Researcher: How does a nanobody cover a surface where oily side chains lie beside charged ones and backbone groups, when burying a polar group means stripping away its water? That is the problem on this target, the toxin component of a bacterial toxin-antitoxin system.

The target sequence is: MEIHWSDEKNDLLKQKFGFGFERIVIALSEGMLLDDRRHVNIERYAHQRQLVVEIEGYAFIVPYVETERGVFLKTFFPSRKAVRSREQEQTWQ

The starting nanobody is: QVQLQESGGGLVQAGGSLRLSCAVSGITVSNSVMYWYRQAPGKQRELVAIIFVRGSTFYADSAKGRFTISRDNTKNTVYLQMDNLKPEDTAVYYCNALRRSTHYWGQGTQVTVSS

Folding the sequences together gives this model.
């Protein structure tokens, strides 16, 4: 599998947002990737990167790592522009 | 100056194969996320394949099992191997590099698959 994730995390995301990582994969297939960048805290998360994808007009930030198995999606959350609240409260560690 | 130059397109019969090349200058392909997109007449541009910085790949459903993205870091070049081509694969194929939040596009190469 080229893209994978934790099923437990995926269930939490589905509960919070009404969709999980499968929707991120769909957005990639639709060409809705807006950015792929290093984690802002390079000193602490040097091996992590972030995808930015568009879903229904909103930007979502998707932290990920590359492993020997492929791309592991850690979590996702809306960008500040699309979110009325602060940073995502859900656990994605 | 960043430049991406696609080549390798052409006319091929259904069932045939082509290998597209994207020669890159001004940035290093091994530090970039590289893409192939395609656009058929009258259709929206669609993703074909991604190769991530450390070499992991992703394919659109239309490409899985038939197309392979790869790169040669010493030649600073990205490839798309296309096998078992179908008339529906007829399109202009574009190479794209994403580096430091900036997308760089090539001019495209025409692939025409005859039935």
């Amino acid at each position: 599998m080229e893209i994978h994730w934790s099923d437990e995390k995926n269930d939490l995301l589905k509960q919070k947002f009404g969709f999980g990582f499968e929707r991120i994969v769909i957005a990639l297939s639709e060409g809705m990737l807006l950015d792929d960048r290093r984690h802002v805290n390079i000193e602490r998360y040097a091996h992590q990167r972030q995808l930015v994808v568009e879903i229904e007009g909103y930007a979502f930030i998707v932290p990920y790592v590359e492993t020997e198995r492929g791309v592991f999606l850690k979590t996702f959350f809306p960008s500040r522009k699309a979110v009325r609240s602060r940073e995502q409260e859900q656990t994605w560690q | 100056q960043v430049q991406l130059q696609e080549s390798g397109g052409g006319l091929v019969q259904a069932g045939g194969s082509l290998r597209l090349s994207c020669a890159v200058s001004g940035i290093t392909v091994s530090n970039s996320v590289m893409y192939w997109y395609r656009q058929a007449p009258g259709k929206q541009r669609e993703l074909v394949a991604i190769i991530f910085v450390r070499g992991s790949t992703f394919y659109a459903d239309s490409a899985k099992g038939r197309f392979t993205i790869s790169r040669d870091n010493t030649k600073n070049t990205v490839y798309l191997q296309m096998d078992n081509l179908k008339p529906e694969d007829t399109a202009v194929y574009y190479c794209n590099a994403l580096r430091r939040s900036t997308h760089y596009w090539g001019q495209g190469t025409q692939v025409t698959v005859s039935s």

Modeller: All structures and binding outcomes here are computed predictions, with no experimental measurement behind them. Numbering runs sequentially along each chain, without an antibody scheme. Each design is compared with the template, the best so far, and a change carries forward only if it ranks higher.

Researcher: In the binder's CDR2 loop, Ser56 rests against target Gly70. What does Ser56→Arg do?

Modeller: The design ranks lower, and its position on the target is uncertain. A long, charged side chain may not fit so close to the target's loop.

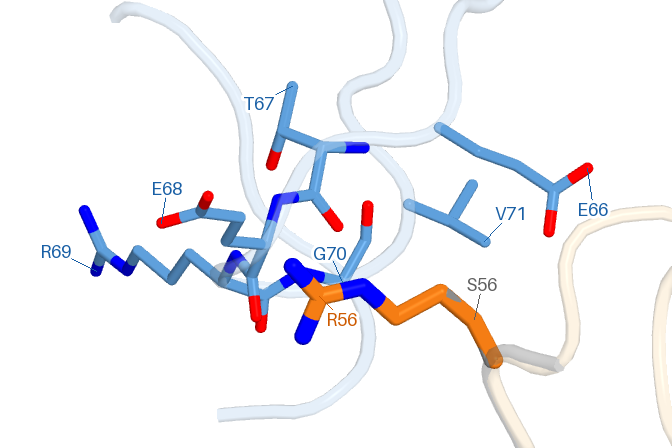
Ser56→Arg overlaid on the template pose near target Glu66 to Val71, with the old side chain gray, the new one orange and target residues blue. Each close-up shows one of several predicted models, with close polar atoms joined by dashes; the text counts only contacts that most of the models share.

Researcher: Ser101, in CDR3, hydrogen bonds to target Asp35. What about Ser101→Val?

Modeller: Predicted binding is reduced, with no reliable pose. Valine has no hydroxyl to offer the carboxylate, which probably explains the loss.

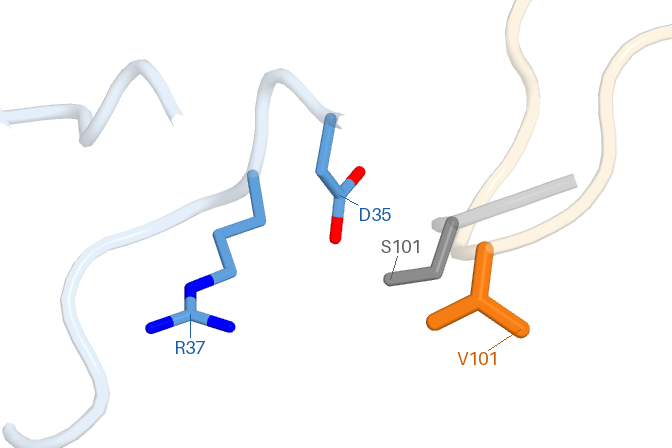
Ser101→Val overlaid on the template pose, with target Asp35 and Arg37.

Researcher: CDR2's Arg54 lies against target Glu66 and bonds to it through the backbone. How does Arg54→Ser fare?

Modeller: It ranks lower and has no dependable placement. Serine could still supply a backbone hydrogen bond, so the cause is unclear.

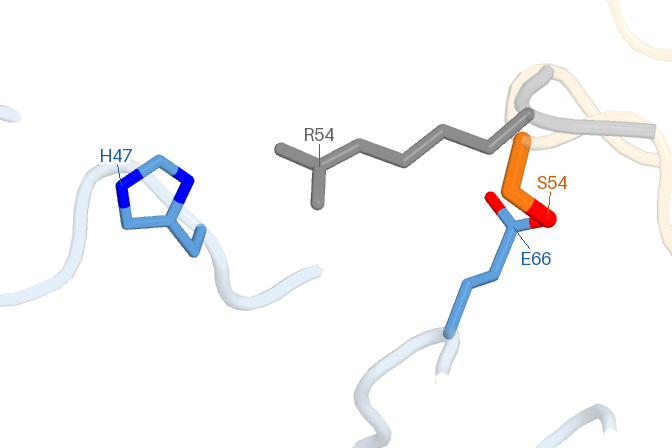
Arg54→Ser overlaid on the template pose, with target His47 and Glu66.

Researcher: Phe52, also in CDR2, touches target Tyr64, Glu66 and Val71. What happens with Phe52→Val?

Modeller: The change is predicted to be harmful, and the complex is poorly defined. A short, branched side chain probably cannot span the surface that the ring covers.

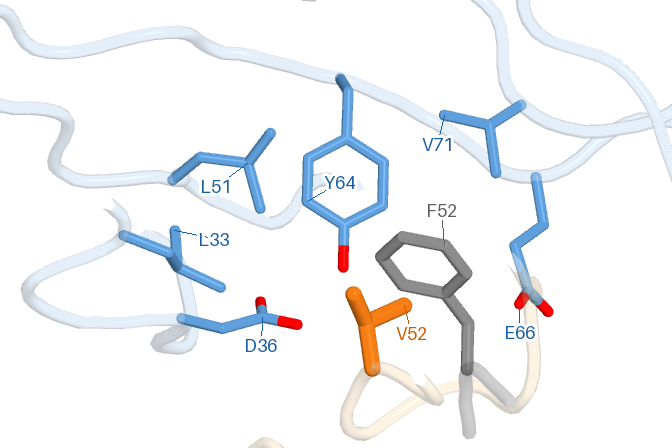
Phe52→Val among target residues including Leu51, Tyr64, Glu66 and Val71.

Researcher: In CDR1, binder Val33 sits against target Asp36. And Val33→Glu?

Modeller: That design ranks lower. No clear pose emerges, plausibly because the change puts one negative charge beside another.

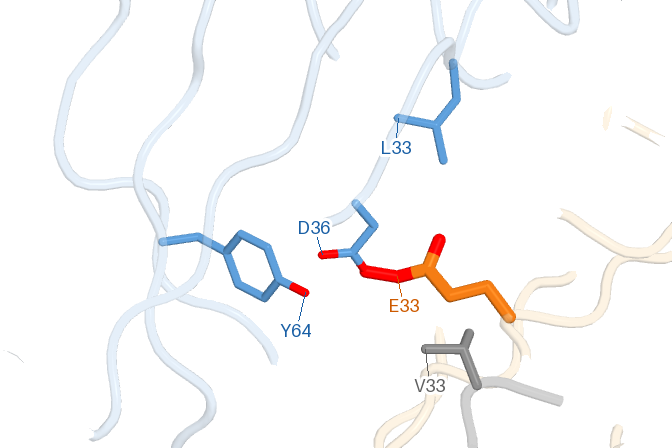
Binder Val33→Glu with target Leu33, Asp36 and Tyr64.

Researcher: Leu98 of CDR3 contacts target Asp35 and Asp36. What comes of Leu98→Tyr?

Modeller: Predicted binding is reduced, and the binder cannot be placed with confidence. Tyrosine could donate a hydrogen bond to an aspartate, but its rigid ring may be too bulky here.

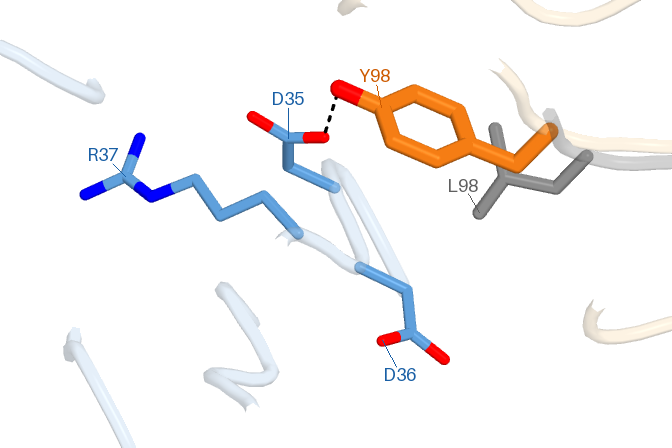
Leu98→Tyr beside target Asp35, Asp36 and Arg37.

Researcher: Back at binder Phe52, against target Tyr64, Glu66 and Val71, what does Phe52→Met do?

Modeller: It ranks lower, again without a trustworthy pose. Both valine and methionine are hydrophobic, so this position seems to need the ring's size or flat shape as well.

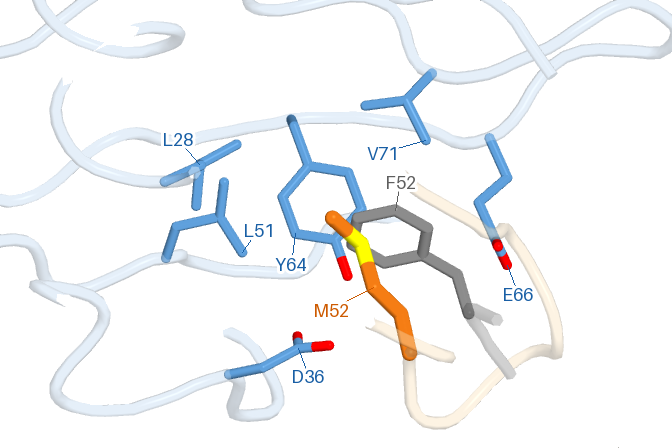
Phe52→Met with target residues including Leu28, Tyr64, Glu66 and Val71.

Researcher: And Arg54→Ala, at the CDR2 arginine that leans on target Glu66 and makes a backbone bond to it?

Modeller: This design ranks far higher and becomes the template. Ala54 still touches Glu66, but the hydrogen bond goes and the pose shifts. Binder Val53 gains a backbone bond to target Asp36, and binder Phe52 trades target Tyr64 and Glu66 for Leu51. Against target Leu33, binder Val33 replaces binder Tyr35.

Removing a long, positive side chain near target Arg49 may let the loop resettle. Serine removes it too and ranks lower, however, so alanine's nonpolar character or backbone preferences may also matter.

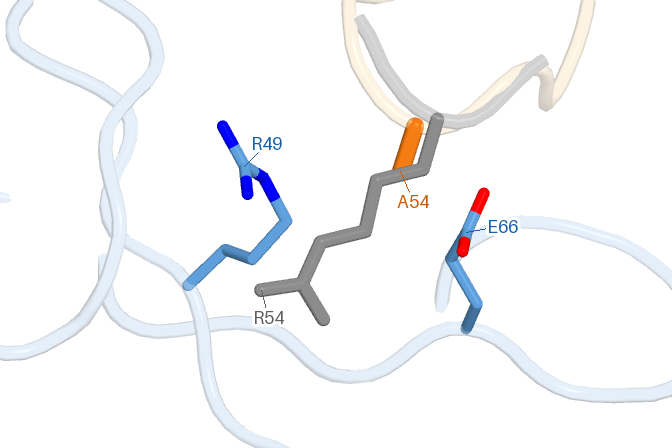
Arg54→Ala with target Arg49 and Glu66, the old binder overlaid on the new pose.

Researcher: Asn31 in CDR1 has no consistent contact with the target. What about Asn31→Glu?

Modeller: Predicted binding is improved, and the change joins the template. Glu31 has no steady partner either, so contacts don't explain the gain. Longer-range attraction to the site's arginines is one possibility.

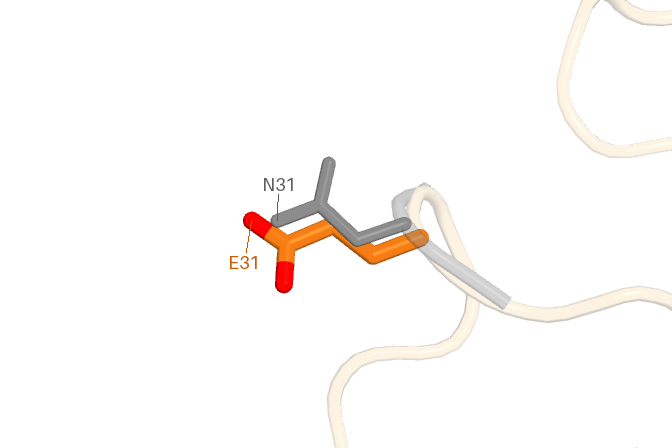
Asn31→Glu, with no target residue close enough to draw.

Researcher: CDR3's Arg100 also lacks a lasting target contact. How does Arg100→Gly compare?

Modeller: It ranks lower. Glycine makes no steady contact, leaving the cause open, though its flexibility might loosen CDR3.

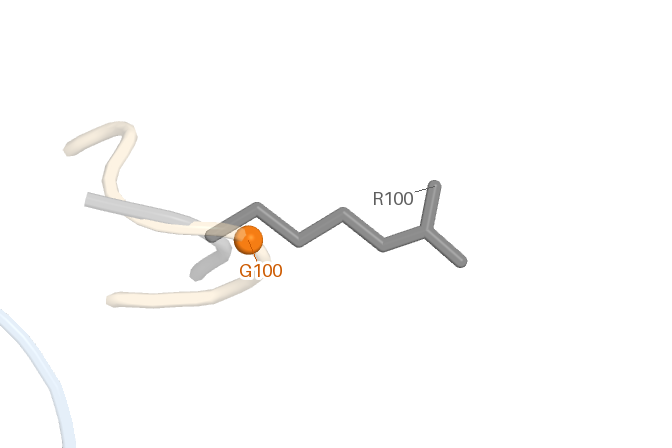
Arg100→Gly, with no target residue near enough to show.

Researcher: His103, further along CDR3, hydrogen bonds to the backbone of target Gly31 and Leu33. What follows from His103→Tyr?

Modeller: Predicted binding is greatly reduced. Tyrosine keeps the bond to target Leu33 and loses the one to Gly31. Histidine's compact ring, with its two nitrogens, probably matches this stretch of backbone in a way that a hydroxyl on a longer side chain cannot.

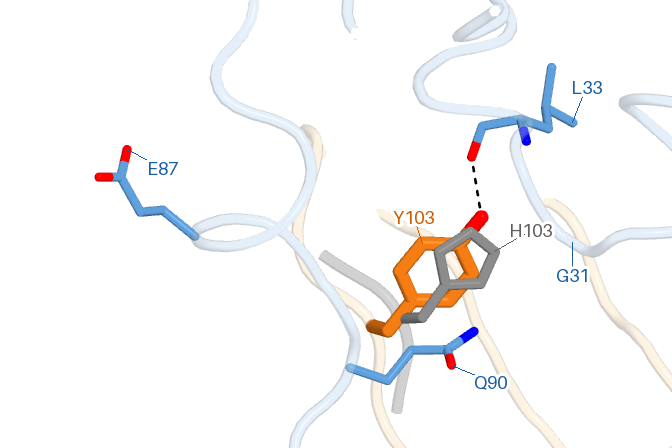
His103→Tyr with target Gly31, Leu33, Glu87 and Gln90.

Researcher: Val53 in CDR2 touches target Asp36 and Arg49, with a backbone bond to Asp36. What of Val53→Lys?

Modeller: The change is predicted to be harmful. Lysine keeps the Asp36 contacts and adds a hydrogen bond to that residue's backbone, but brings its positive charge close to target Arg49. Repulsion likely outweighs the extra bond.

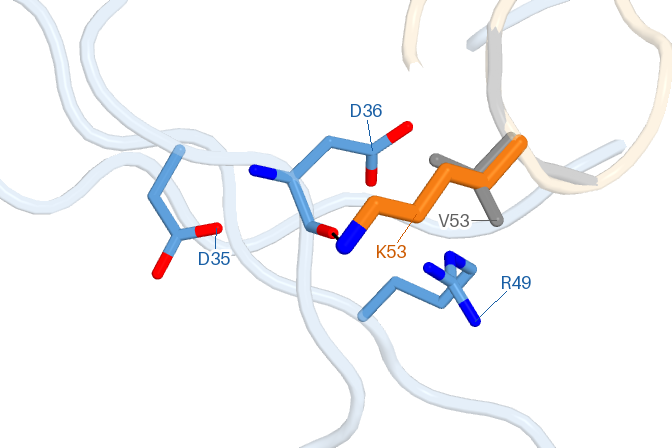
Val53→Lys beside target Asp35, Asp36 and Arg49.

Researcher: CDR2's Phe58 lies on target Ile3 and Val25. What does Phe58→Leu give?

Modeller: Predicted binding is essentially unchanged, and the template keeps phenylalanine. Leucine touches Ile3 but no longer reaches Val25, suggesting that partial cover of this hydrophobic patch is enough.

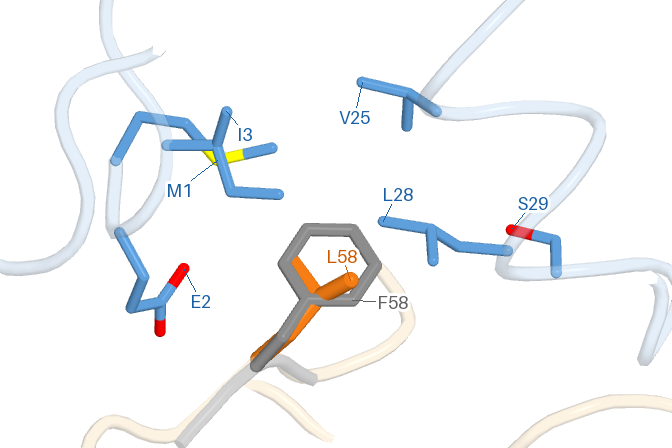
Phe58→Leu with target residues including Ile3, Val25, Leu28 and Ser29.

Researcher: Gly55 in CDR2 only grazes target Glu66. And Gly55→Tyr?

Modeller: It ranks far lower. Tyrosine's contact with Glu66 is just as marginal, so the interface offers no explanation. The loop may need a backbone conformation that glycine adopts more easily.

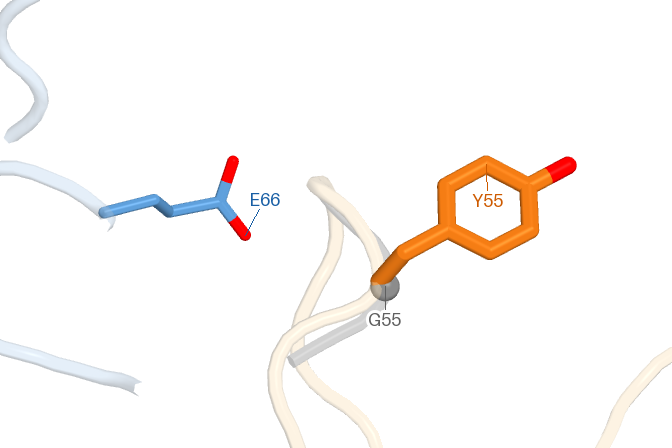
Gly55→Tyr near target Glu66.

Researcher: Returning to binder Val53, which touches target Arg49 and Asp36 and bonds to the latter, how does Val53→Tyr do?

Modeller: Predicted binding is sharply reduced. Tyrosine rests on Arg49 but loses Asp36 entirely. Binder Val33 leaves target Leu33, and binder Tyr37 and Ser101 lose bonds to the backbone of target Gly31 and Leu34, respectively. Binder Ala54, Ser56 and Ser101 gain contacts with target Glu66, Gly70 and Asp35, apparently too little to compensate. The large ring probably disturbs the fit well beyond its own position.

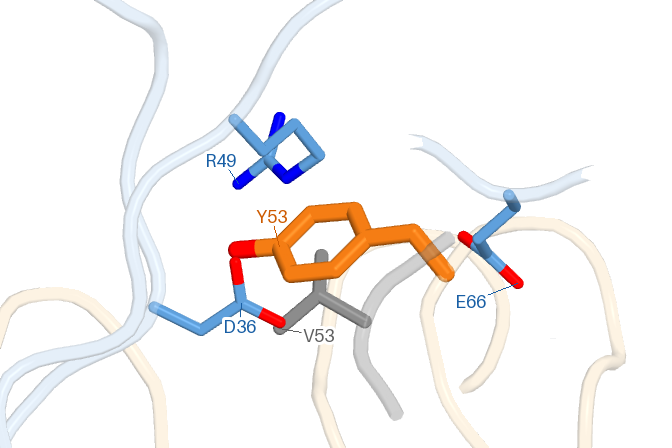
Val53→Tyr with target Asp36, Arg49 and Glu66.

Researcher: In this template, binder Ser56 lies against target Glu66 and hydrogen bonds to it through both backbone and side chain. What about Ser56→Ala?

Modeller: It is predicted to be very harmful. The packing and backbone bond survive, but the hydroxyl's bond is gone, as is the one from binder Tyr37 to target Gly31. Taken with the earlier arginine result, this suggests a need for a small hydrogen bond donor.

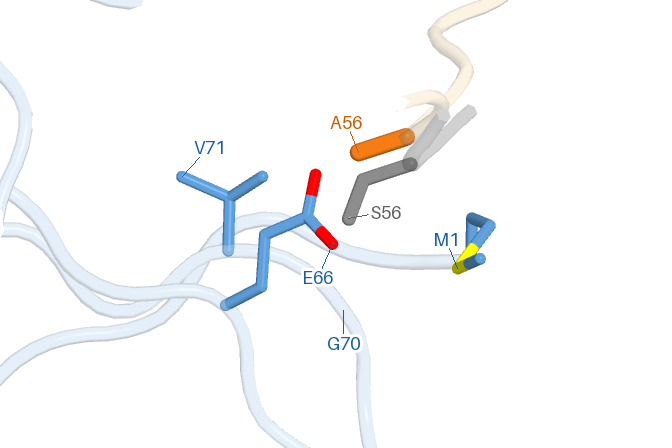
Ser56→Ala with target Met1, Glu66, Gly70 and Val71.

Researcher: Binder Val33 in CDR1 now touches target Leu33 and Asp36. What happens with Val33→Leu?

Modeller: The design ranks higher and is the new template. The leucine touches only target Asp36, and the pose shifts. Binder Ala54 and Gly55 gain backbone bonds to target Glu66, while binder Phe52 moves from target Leu51 back to Tyr64. The bonds from binder Tyr37 to target Gly31 and from binder Val53 to target Asp36 are lost. Extra length, without glutamate's charge, may tip CDR2 toward Glu66.

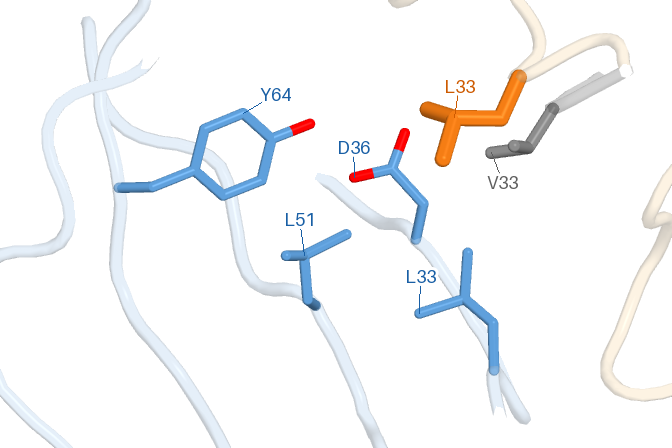
Binder Val33→Leu with target Leu33, Asp36, Leu51 and Tyr64.

Researcher: Val29 in CDR1 makes no regular contact with the target. How does Val29→Phe fare?

Modeller: It is predicted to be helpful and is kept. Phe29 has no steady target contact itself, but binder Glu31 now forms salt bridges with target Arg38 and Arg49. Binder Phe58 also reaches target Leu28, while binder Leu98 loses target Leu34. The ring may reshape CDR1 so that the glutamate faces the arginines.

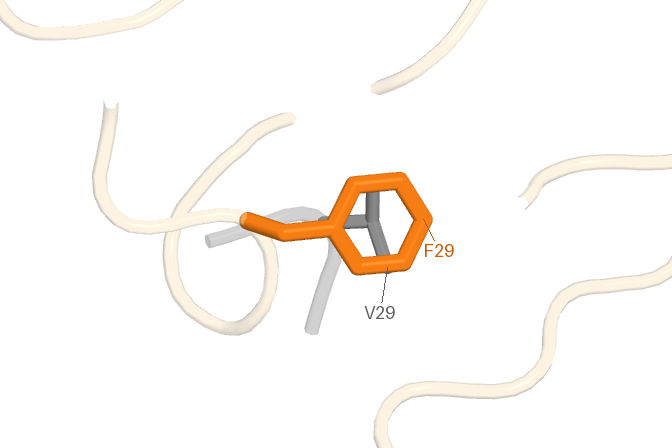
Val29→Phe, the old binder overlaid on the new pose, with no target residue close enough to draw.

Researcher: Which design is best overall?

Modeller: The one carrying Val29→Phe + Asn31→Glu + Val33→Leu + Arg54→Ala. It ranks far higher than the start, and its interface is predicted with confidence.

Its sequence is: QVQLQESGGGLVQAGGSLRLSCAVSGITFSESLMYWYRQAPGKQRELVAIIFVAGSTFYADSAKGRFTISRDNTKNTVYLQMDNLKPEDTAVYYCNALRRSTHYWGQGTQVTVSS

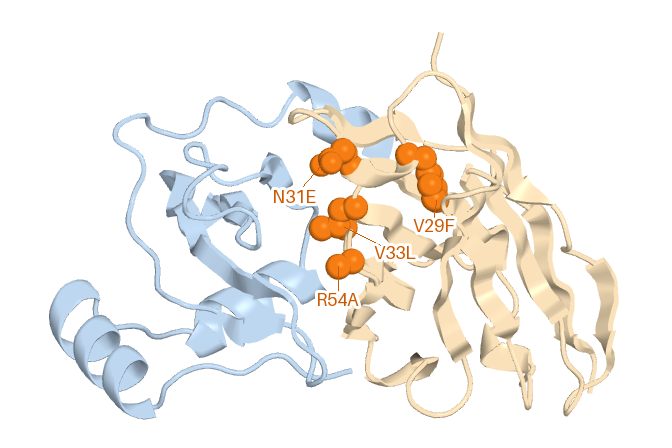
The whole final complex, with the target pale blue, the binder pale orange and side chains that differ from the start as orange spheres.

Researcher: So what does this target want from a binder?

Modeller: The predictions favor small, neutral residues hydrogen bonding to its carboxylates. Binder Ala54, Gly55 and Ser56 hold target Glu66 with their backbones and the serine hydroxyl, and binder Ser101 does likewise for target Asp35. Binder His103 and Tyr35 bond to the backbone of target Leu33. A negative charge suits binder position 31, facing target Arg38 and Arg49, apparently with help from binder Phe29.

For packing, they favor an aromatic ring at binder position 52, over target Tyr64 and Val71, and medium-sized aliphatic side chains at binder positions 33, 53 and 98. Phenylalanine or leucine serves at position 58, against target Ile3. Binder Ile50 touches target Leu28, and framework Trp105 covers target Met32 and Trp92, though no change tests either.

The predictions disfavor a negative charge at binder position 33, beside target Asp36, and a positive one at 53, beside target Arg49. They also weigh against tyrosine at binder positions 53, 55, 98 and 103, glycine at 100, and losing the hydroxyl of either Ser56 or Ser101.